# Design review: a minibinder for a histidine kinase/HSP90-like ATPase domain

The target is a histidine kinase/HSP90-like ATPase domain-containing protein from Streptosporangiaceae, possibly a single domain of it.

Target sequence: MQREFPGLAEQVPAARAWVLACLPSGCPRAADVALVLTELVTNAVIHSASGAPGGSFRVQVEVTPGAVTLAVIDQGPALVPVPREPDESGWGLACIVGDLADGYEVIDDSAGRTVWCLLEWSPAP

Starting binder, 84 residues: QDAVERAYRKEMNAADKVPNKSPIILHLQFKARRYYNSVLRLRAAKAAAEGDEKLVARIQIEEDGAIDDAYFYLGTLKRYIDAQ

A model of the two together, with the target as the first chain:
């Protein structure tokens, strides 16, 4: 499933709600999925051309038994970069990837950027 | 007084009491503060725009989004603290 959103900060809650509606009922990682998506979409709105006037981003969701794959496709680097605010701990996108996602891939080229994240909820033996 | 301020004070006070906070909890506190401050800023801007109906309506849309994100980060913060 996929959906395109205007690159506006007020669309972040709409993108979050849409992705959560795609998840199976009672998904044990729904809170983690919501957080990962929110960080990726916020990054697209603030730090990519998707946030420029008329810009947009696309979200793709693929649900399989015991897992979900998220992809956020933005319109590539912003012409006027916005400085990133420091976190107290230095955490941010690294927090999402390092602790929450079970896998990821970034494709960054002149046509755009795609961030893929895999979240699994299968118990370890 | 308003619900988002009460939620903000409640959850941030609870987070302040957590010993040896994980980096994710610190991140969530930072984001919750950022979006709560955006709500305050947008409310001030909306008040300053009184009489400009189109500008007020646009700011209201932005404020509603910031409130939703503030609640999201506060709720998420509570979940990660409770899971600890």
């Amino acid at each position: 499933m996929q959906r395109e959103f205007p690159g506006l900060a007020e669309q972040v809650p709409a993108a979050r709600a849409w992705v959560l509606a795609c998840l199976p009922s009672g998904c044990p990682r729904a809170a983690d999925v919501a957080l990962v998506l929110t960080e990726l979409v916020t990054n697209a709105v603030i730090h990519s051309a998707s946030g420029a006037p008329g810009g947009s981003f696309r979200v793709q969701v693929e649900v399989t038994p015991g897992a979900v794959t998220l992809a956020v496709i933005d319109q590539g680097p912003a012409l006027v970069p916005v400085p990133r605010e420091p976190d107290e701990s230095g955490w941010g996108l690294a927090c999402i990837v390092g602790d929450l996602a079970d896998g990821y891939e970034v494709i960054d080229d002149s046509a755009g950027r795609t961030v893929w994240c895999l979240l699994e909820w299968s118990p370890a033996p | 007084q308003d619900a988002v301020e009460r939620a903000y004070r409640k959850e941030m006070n609870a987070a302040d009491k957590v010993p040896n906070k994980s980096p994710i909890i610190l991140h969530l506190q930072f984001k919750a503060r950022r979006y709560y401050n955006s709500v305050l800023r947008l409310r001030a801007a909306k008040a300053a725009a009184e009489g400009d109906e189109k500008l007020v309506a646009r700011i209201q849309i932005e404020e509603d989004g910031a409130i939703d994100d503030a609640y999201f980060y506060l709720g998420t913060l509570k979940r990660y603290i409770d899971a600890q």

The site is mostly helical. Here the target presents nonpolar Pro13, Leu35, Ile96 and Leu100, acidic Glu10, Asp32 and Glu39, basic Arg16, and a loop bearing Glu85, Asp87 and Glu88. The binder faces it with helices 2 and 3.

All structures and outcomes here are computed, not measured in a laboratory. Each trial alters the template, meaning the best design so far. Residues belong to the binder unless marked as the target's.

## 1. Lys31Met + Glu62Pro

Lys31 in helix 2 forms a salt bridge with target Glu39, while Glu62 in helix 3 grazes target Glu10. Against the template, these swaps are predicted to make a far better binder, and both carry forward.

The new residues make only faint contact. Elsewhere, Tyr35, Asp69 and Arg79 gain contacts with target Thr42, Val12 and Asp32, respectively, while Arg34 and Tyr80 lose polar links to target Glu85 and Asp32. The interface may settle more favorably, though neither swap can be credited alone.

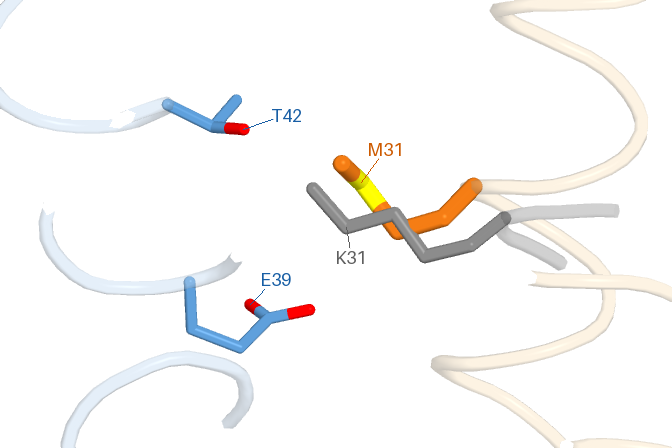
Lys31Met beside target Glu39 and Thr42, with the old side chain gray, the new one orange and target residues blue. Each close-up shows one of several predicted models, with close polar atoms joined by dashes; the text goes by what most predictions agree on, which may be fewer bonds.

## 2. His27Tyr + Leu28Tyr + Arg33Lys

In helix 2, His27 hydrogen-bonds to target Glu39 and rests against target Gly92 and Ile96. Leu28 brushes target Leu35, and Arg33 pairs with target Asp87. If these swaps were made, binding would probably be severely compromised.

The variant has no reliable placement. Two bulky rings may crowd this face of the helix.

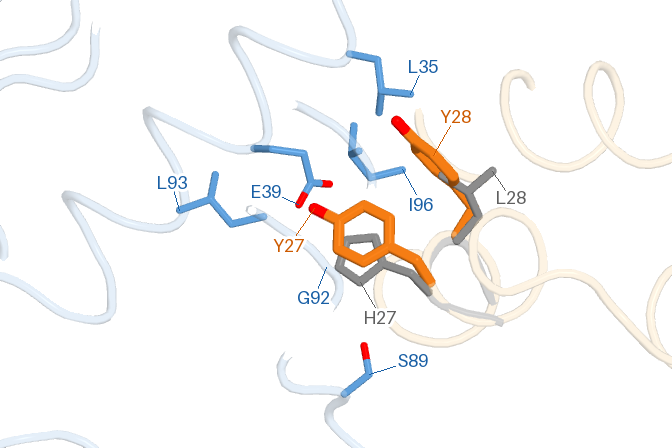
His27Tyr + Leu28Tyr, overlaid on the template's pose, near target Leu35, Glu39 and Ile96.

## 3. His27Tyr + Arg34Tyr

His27 bonds to target Glu39, and Arg34, two turns along, forms a salt bridge with target Glu88. The prediction is a large loss of affinity.

Tyr27 keeps the hydrogen bond and adds target Trp91, but Tyr34 finds no steady partner. Tyr35 and Asp69 also release target Thr42 and Val12. Removing a positive charge beside the acidic loop is a plausible cost.

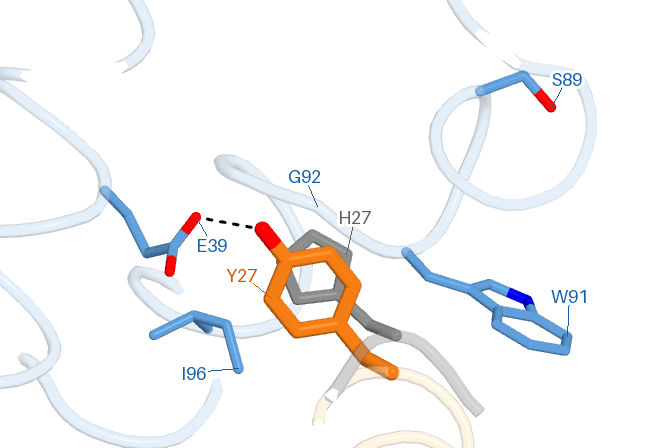
His27Tyr among target Glu39, Trp91, Gly92 and Ile96.

## 4. Asp69Ile + Tyr80Leu

In helix 3, Asp69 lies against target Val12 and Pro13 and pairs with target Arg16, while Tyr80 leans on target Leu35. The swaps are predicted to leave a much poorer binder.

No dependable complex emerges. Isoleucine cannot form aspartate's salt bridge, which may matter alongside the loss of the aromatic ring.

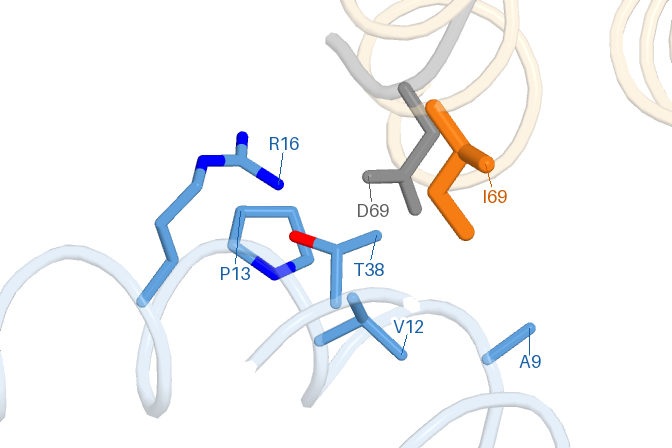
Asp69Ile near target Val12, Pro13 and Arg16.

## 5. Ile24Tyr + His27Asn

Ile24 in helix 2 contacts target Ile96 and Asp99, next to His27 on target Glu39, Gly92 and Ile96. With these swaps, binding would be expected to suffer badly.

The binder's position becomes uncertain. Tyrosine may be too large here, and asparagine, though able to hydrogen-bond, lacks histidine's ring for packing.

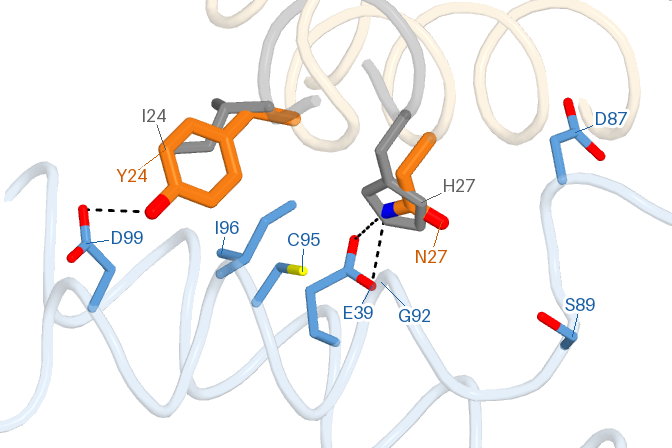
Ile24Tyr + His27Asn beside target Glu39, Gly92, Ile96 and Asp99.

## 6. Pro62Glu + Tyr80Phe

Pro62 scarcely reaches target Glu10, and Tyr80 rests on target Leu35. The variant shows a predicted affinity gain and becomes the template.

Phe80 touches both target Leu35 and Leu100, and Ile24 picks up target Cys95. The restored Glu62 sits near the like charge of target Glu10. Phenylalanine may suit the leucines better, and removing proline may steady helix 3 enough to offset the repulsion.

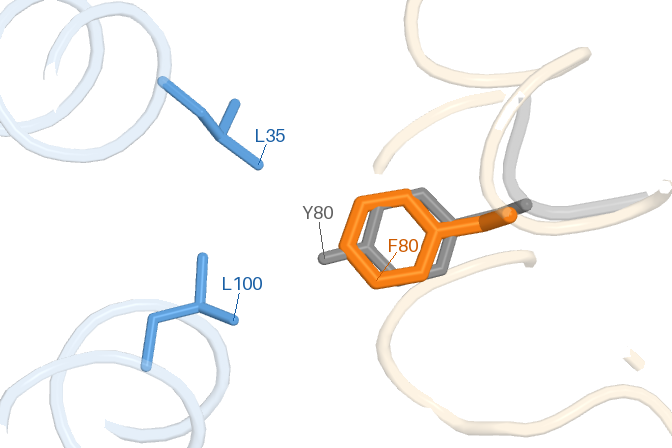
Tyr80Phe beside target Leu35 and Leu100.

## 7. Glu62Ala + Phe72Leu

Glu62 is close to target Glu10, while Phe72 in helix 3 nestles among target Arg16, Ala34, Leu35 and Thr38. Against the template, this pair is predicted to give a far poorer binder.

The variant cannot be placed with confidence. Alanine should relieve repulsion, so suspicion falls on leucine filling less space than the ring, although that swap is not isolated.

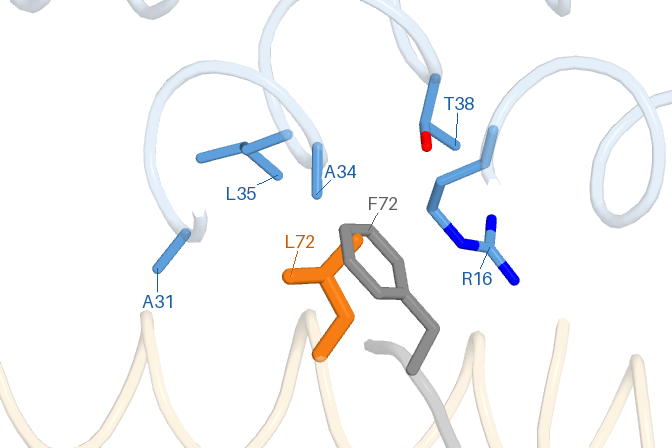
Phe72Leu among target Arg16, Ala34, Leu35 and Thr38.

## 8. Leu28Ser + Phe72Met + Phe80Asp

All three original residues contact target Leu35, with Phe80 also reaching target Leu100. Were they replaced this way, binding is predicted to weaken sharply.

No convincing bound arrangement appears. The swaps probably strip nonpolar cover from target Leu35, and Asp80 would bring a charge to a greasy patch.

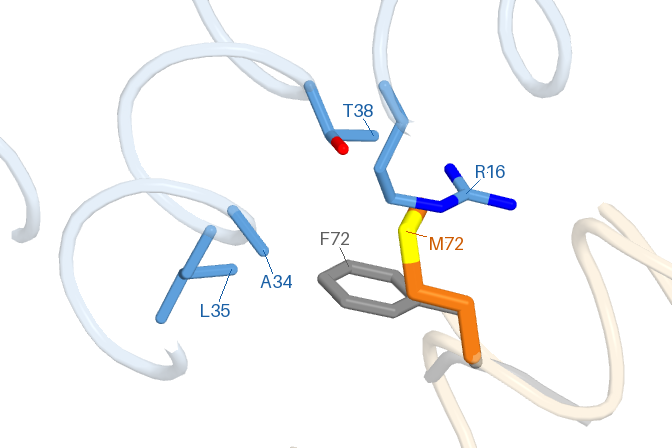
Phe72Met, overlaid on the template's pose, with target Arg16, Ala34, Leu35 and Thr38.

## 9. Val4Ile + Tyr35Thr + Ile67Thr

Val4 in helix 1 and Ile67 in helix 3 have no steady target contact, and Tyr35 in helix 2 now only skims target Thr42. Predicted affinity rises, and all three swaps join the template.

None of the new residues holds the target steadily. Asp68 gains a salt bridge with target Arg16, while Phe80 loses target Leu100. The effect may be indirect, as the contacts do not clearly explain it.

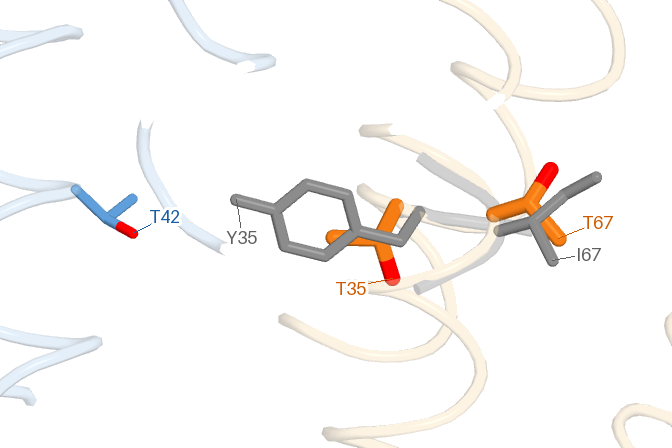
Tyr35Thr + Ile67Thr, shown with target Thr42.

## 10. Phe72Leu + Arg79Val + Phe80Tyr

Phe72 and Phe80 both touch target Leu35, while Arg79 lies on target Ala31 and pairs with target Asp32. These helix 3 swaps are predicted to leave the binder much worse.

Its position on the target is unresolved. Valine cannot keep the salt bridge, and leucine may again underfill the space of Phe72.

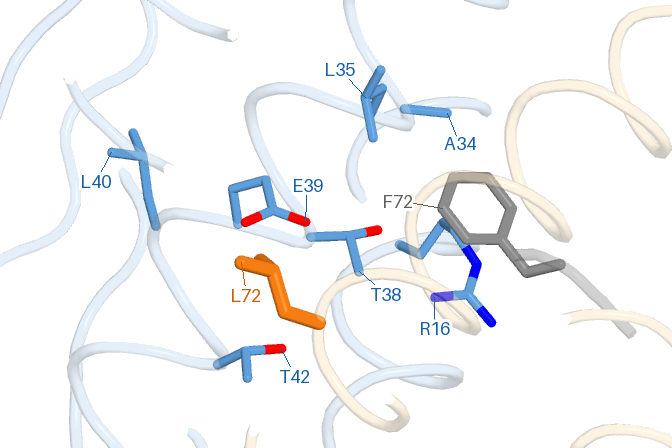
Phe72Leu, overlaid on the template's pose, near target Arg16, Ala34, Leu35 and Thr38.

## 11. Pro23Ser + Ile61Asn + Glu62His

Pro23 in helix 2 grazes target Cys95. In helix 3, Ile61 presses against target Glu10, with Glu62 nearby. If these swaps were made, modelled binding would be heavily compromised.

His62 hydrogen-bonds to target Glu10, but Ser23 and Asn61 make only light contact, and Asp68 loses its bridge to target Arg16. The lost packing and charge pair may outweigh the new bond.

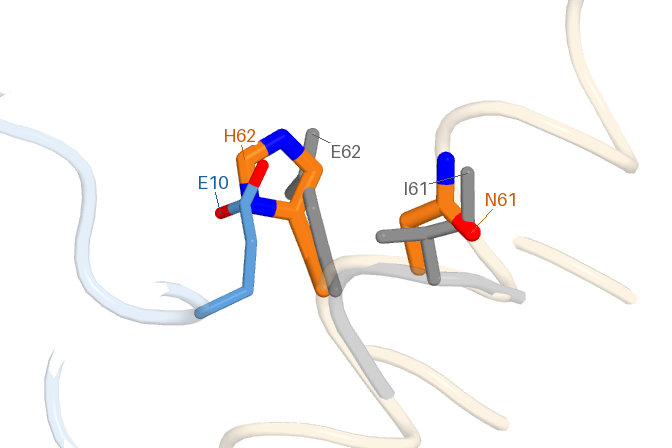
Ile61Asn + Glu62His beside target Glu10.

## 12. Arg33Lys + Asp68Leu + Arg79Lys

Arg33, Asp68 and Arg79 form salt bridges with target Asp87, Arg16 and Asp32, respectively. The computed result is a loss of affinity.

All three bridges disappear, though Leu68 stays on target Pro13. Phe30 and Thr76 lose target Glu88 and Leu35, while Phe80 regains target Leu100. Lysine retains the charge but may lack the reach and forked bonding geometry of arginine.

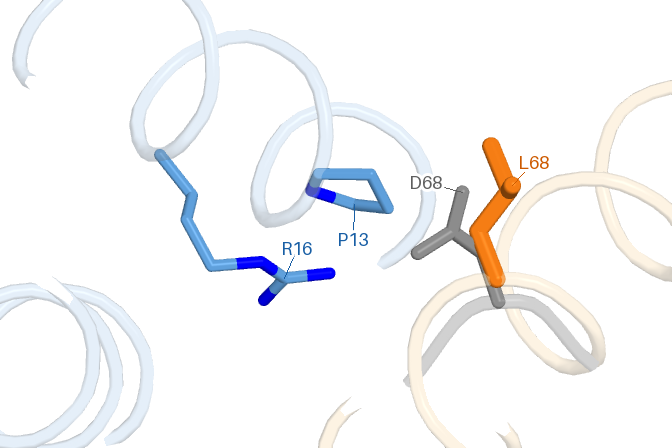
Asp68Leu beside target Pro13 and Arg16.

## 13. Arg34Met + Ile61Met + Asp68Ala

Arg34 contacts target Ile46 and Glu88, Ile61 meets target Glu10, and Asp68 engages target Pro13 and Arg16. Compared with the template, the variant is predicted to bind far more poorly.

No trustworthy pose results. The neutral replacements at 34 and 68 cannot form salt bridges, which probably loosens both interface helices.

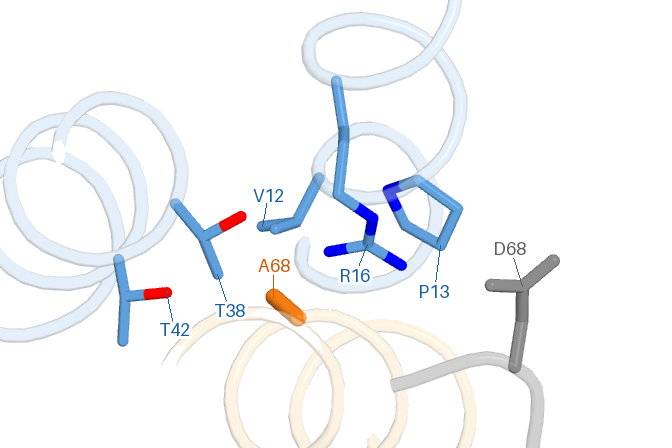
Asp68Ala, overlaid on the template's pose, near target Val12, Pro13 and Arg16.

## 14. Arg33Lys + Gly65Tyr

Arg33 pairs with target Asp87, and Gly65 in helix 3 lightly touches target Glu10 and Pro13. With both swaps, binding would be expected to fall steeply.

Tyr65 packs against those same neighbors, but Lys33 has no steady contact and Asp69 loses target Val12. The ring may prop helix 3 away from the surface.

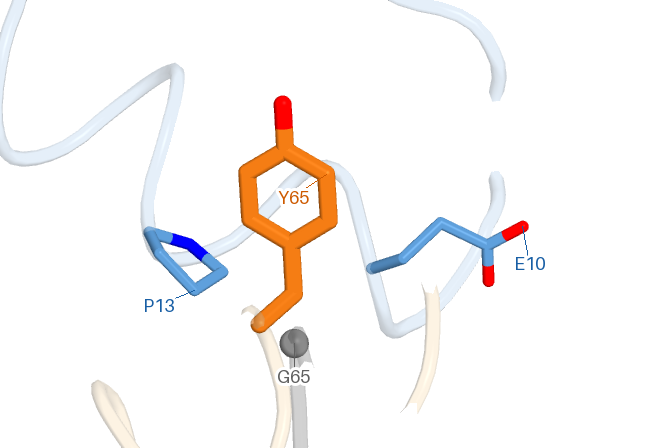
Gly65Tyr beside target Glu10 and Pro13.

## 15. Gly65Met + Tyr73His

Gly65 sits by target Glu10 and Pro13. Further along helix 3, Tyr73 rests on target Thr38 and hydrogen-bonds to target Glu39. Predicted affinity drops greatly.

His73 loses the bond and only brushes target Thr38. Met65 contacts target Glu10, while Asp68 and Asp69 lose packing with target Pro13 and Val12. Both added bulk at 65 and shorter reach at 73 could contribute.

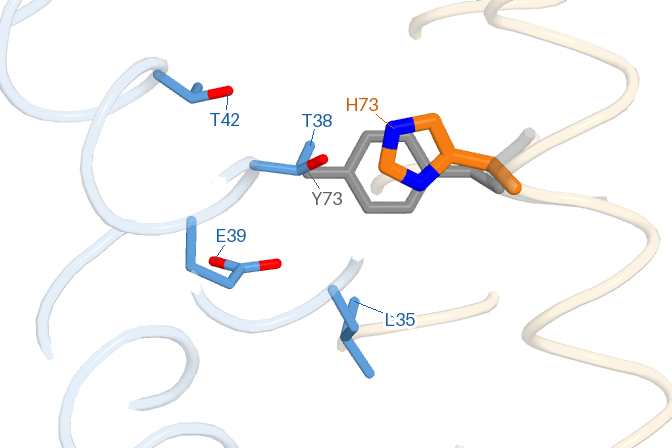
Tyr73His near target Leu35, Thr38, Glu39 and Thr42.

## 16. Phe72Tyr + Arg79Tyr

Phe72 sits among target Arg16, Ala34, Leu35 and Thr38, and Arg79 engages target Ala31 and Asp32. The swaps are predicted to leave a far weaker binder.

Tyr72 hydrogen-bonds to the backbone of target Leu35, and Ile24 gains target Leu100. However, the salt bridges from positions 68 and 79 vanish, and Thr76 loses target Leu35. The added hydroxyl at 72 may shift the helix, compounding the lost charge at 79.

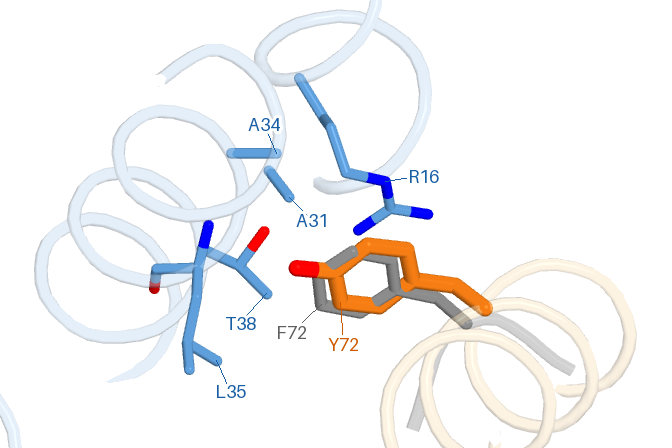
Phe72Tyr among target Arg16, Ala34, Leu35 and Thr38.

## The best design and what the target wants

The design from trial 9 is the best overall and is predicted to bind far better than the start. It carries Val4Ile + Lys31Met + Tyr35Thr + Ile67Thr + Tyr80Phe, with position 62 back at glutamate.

Final sequence: QDAIERAYRKEMNAADKVPNKSPIILHLQFMARRTYNSVLRLRAAKAAAEGDEKLVARIQIEEDGATDDAYFYLGTLKRFIDAQ

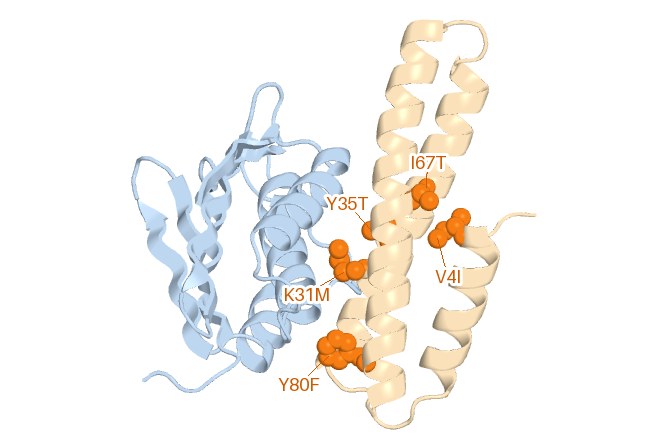
The final complex, with the target pale blue, the binder pale orange and side chains that differ from the start as orange spheres.

The predictions favor a nonpolar center, with Phe72 and Phe80 joining Thr76 around target Leu35, and Ile24 on target Ile96. Beside it, His27 and Tyr73 supply rings that both pack and hydrogen-bond to target Glu39, while Phe30 lies along the target's acidic loop and Ile61 against target Glu10.

Around that center they favor complementary charges: arginines at 33, 34, 58 and 79 for target Asp87, Glu88, Glu10 and Asp32, respectively, and aspartates at 68 and 69 for target Arg16.

They disfavor bulk at 65, replacing His27 or Phe72, and trading the bridging arginines for lysine or neutral residues. Because every trial combines swaps, these preferences are inferences. Variants that add a hydrogen bond while giving up salt bridges and packing fare worse here, so each swap is best judged across the whole interface.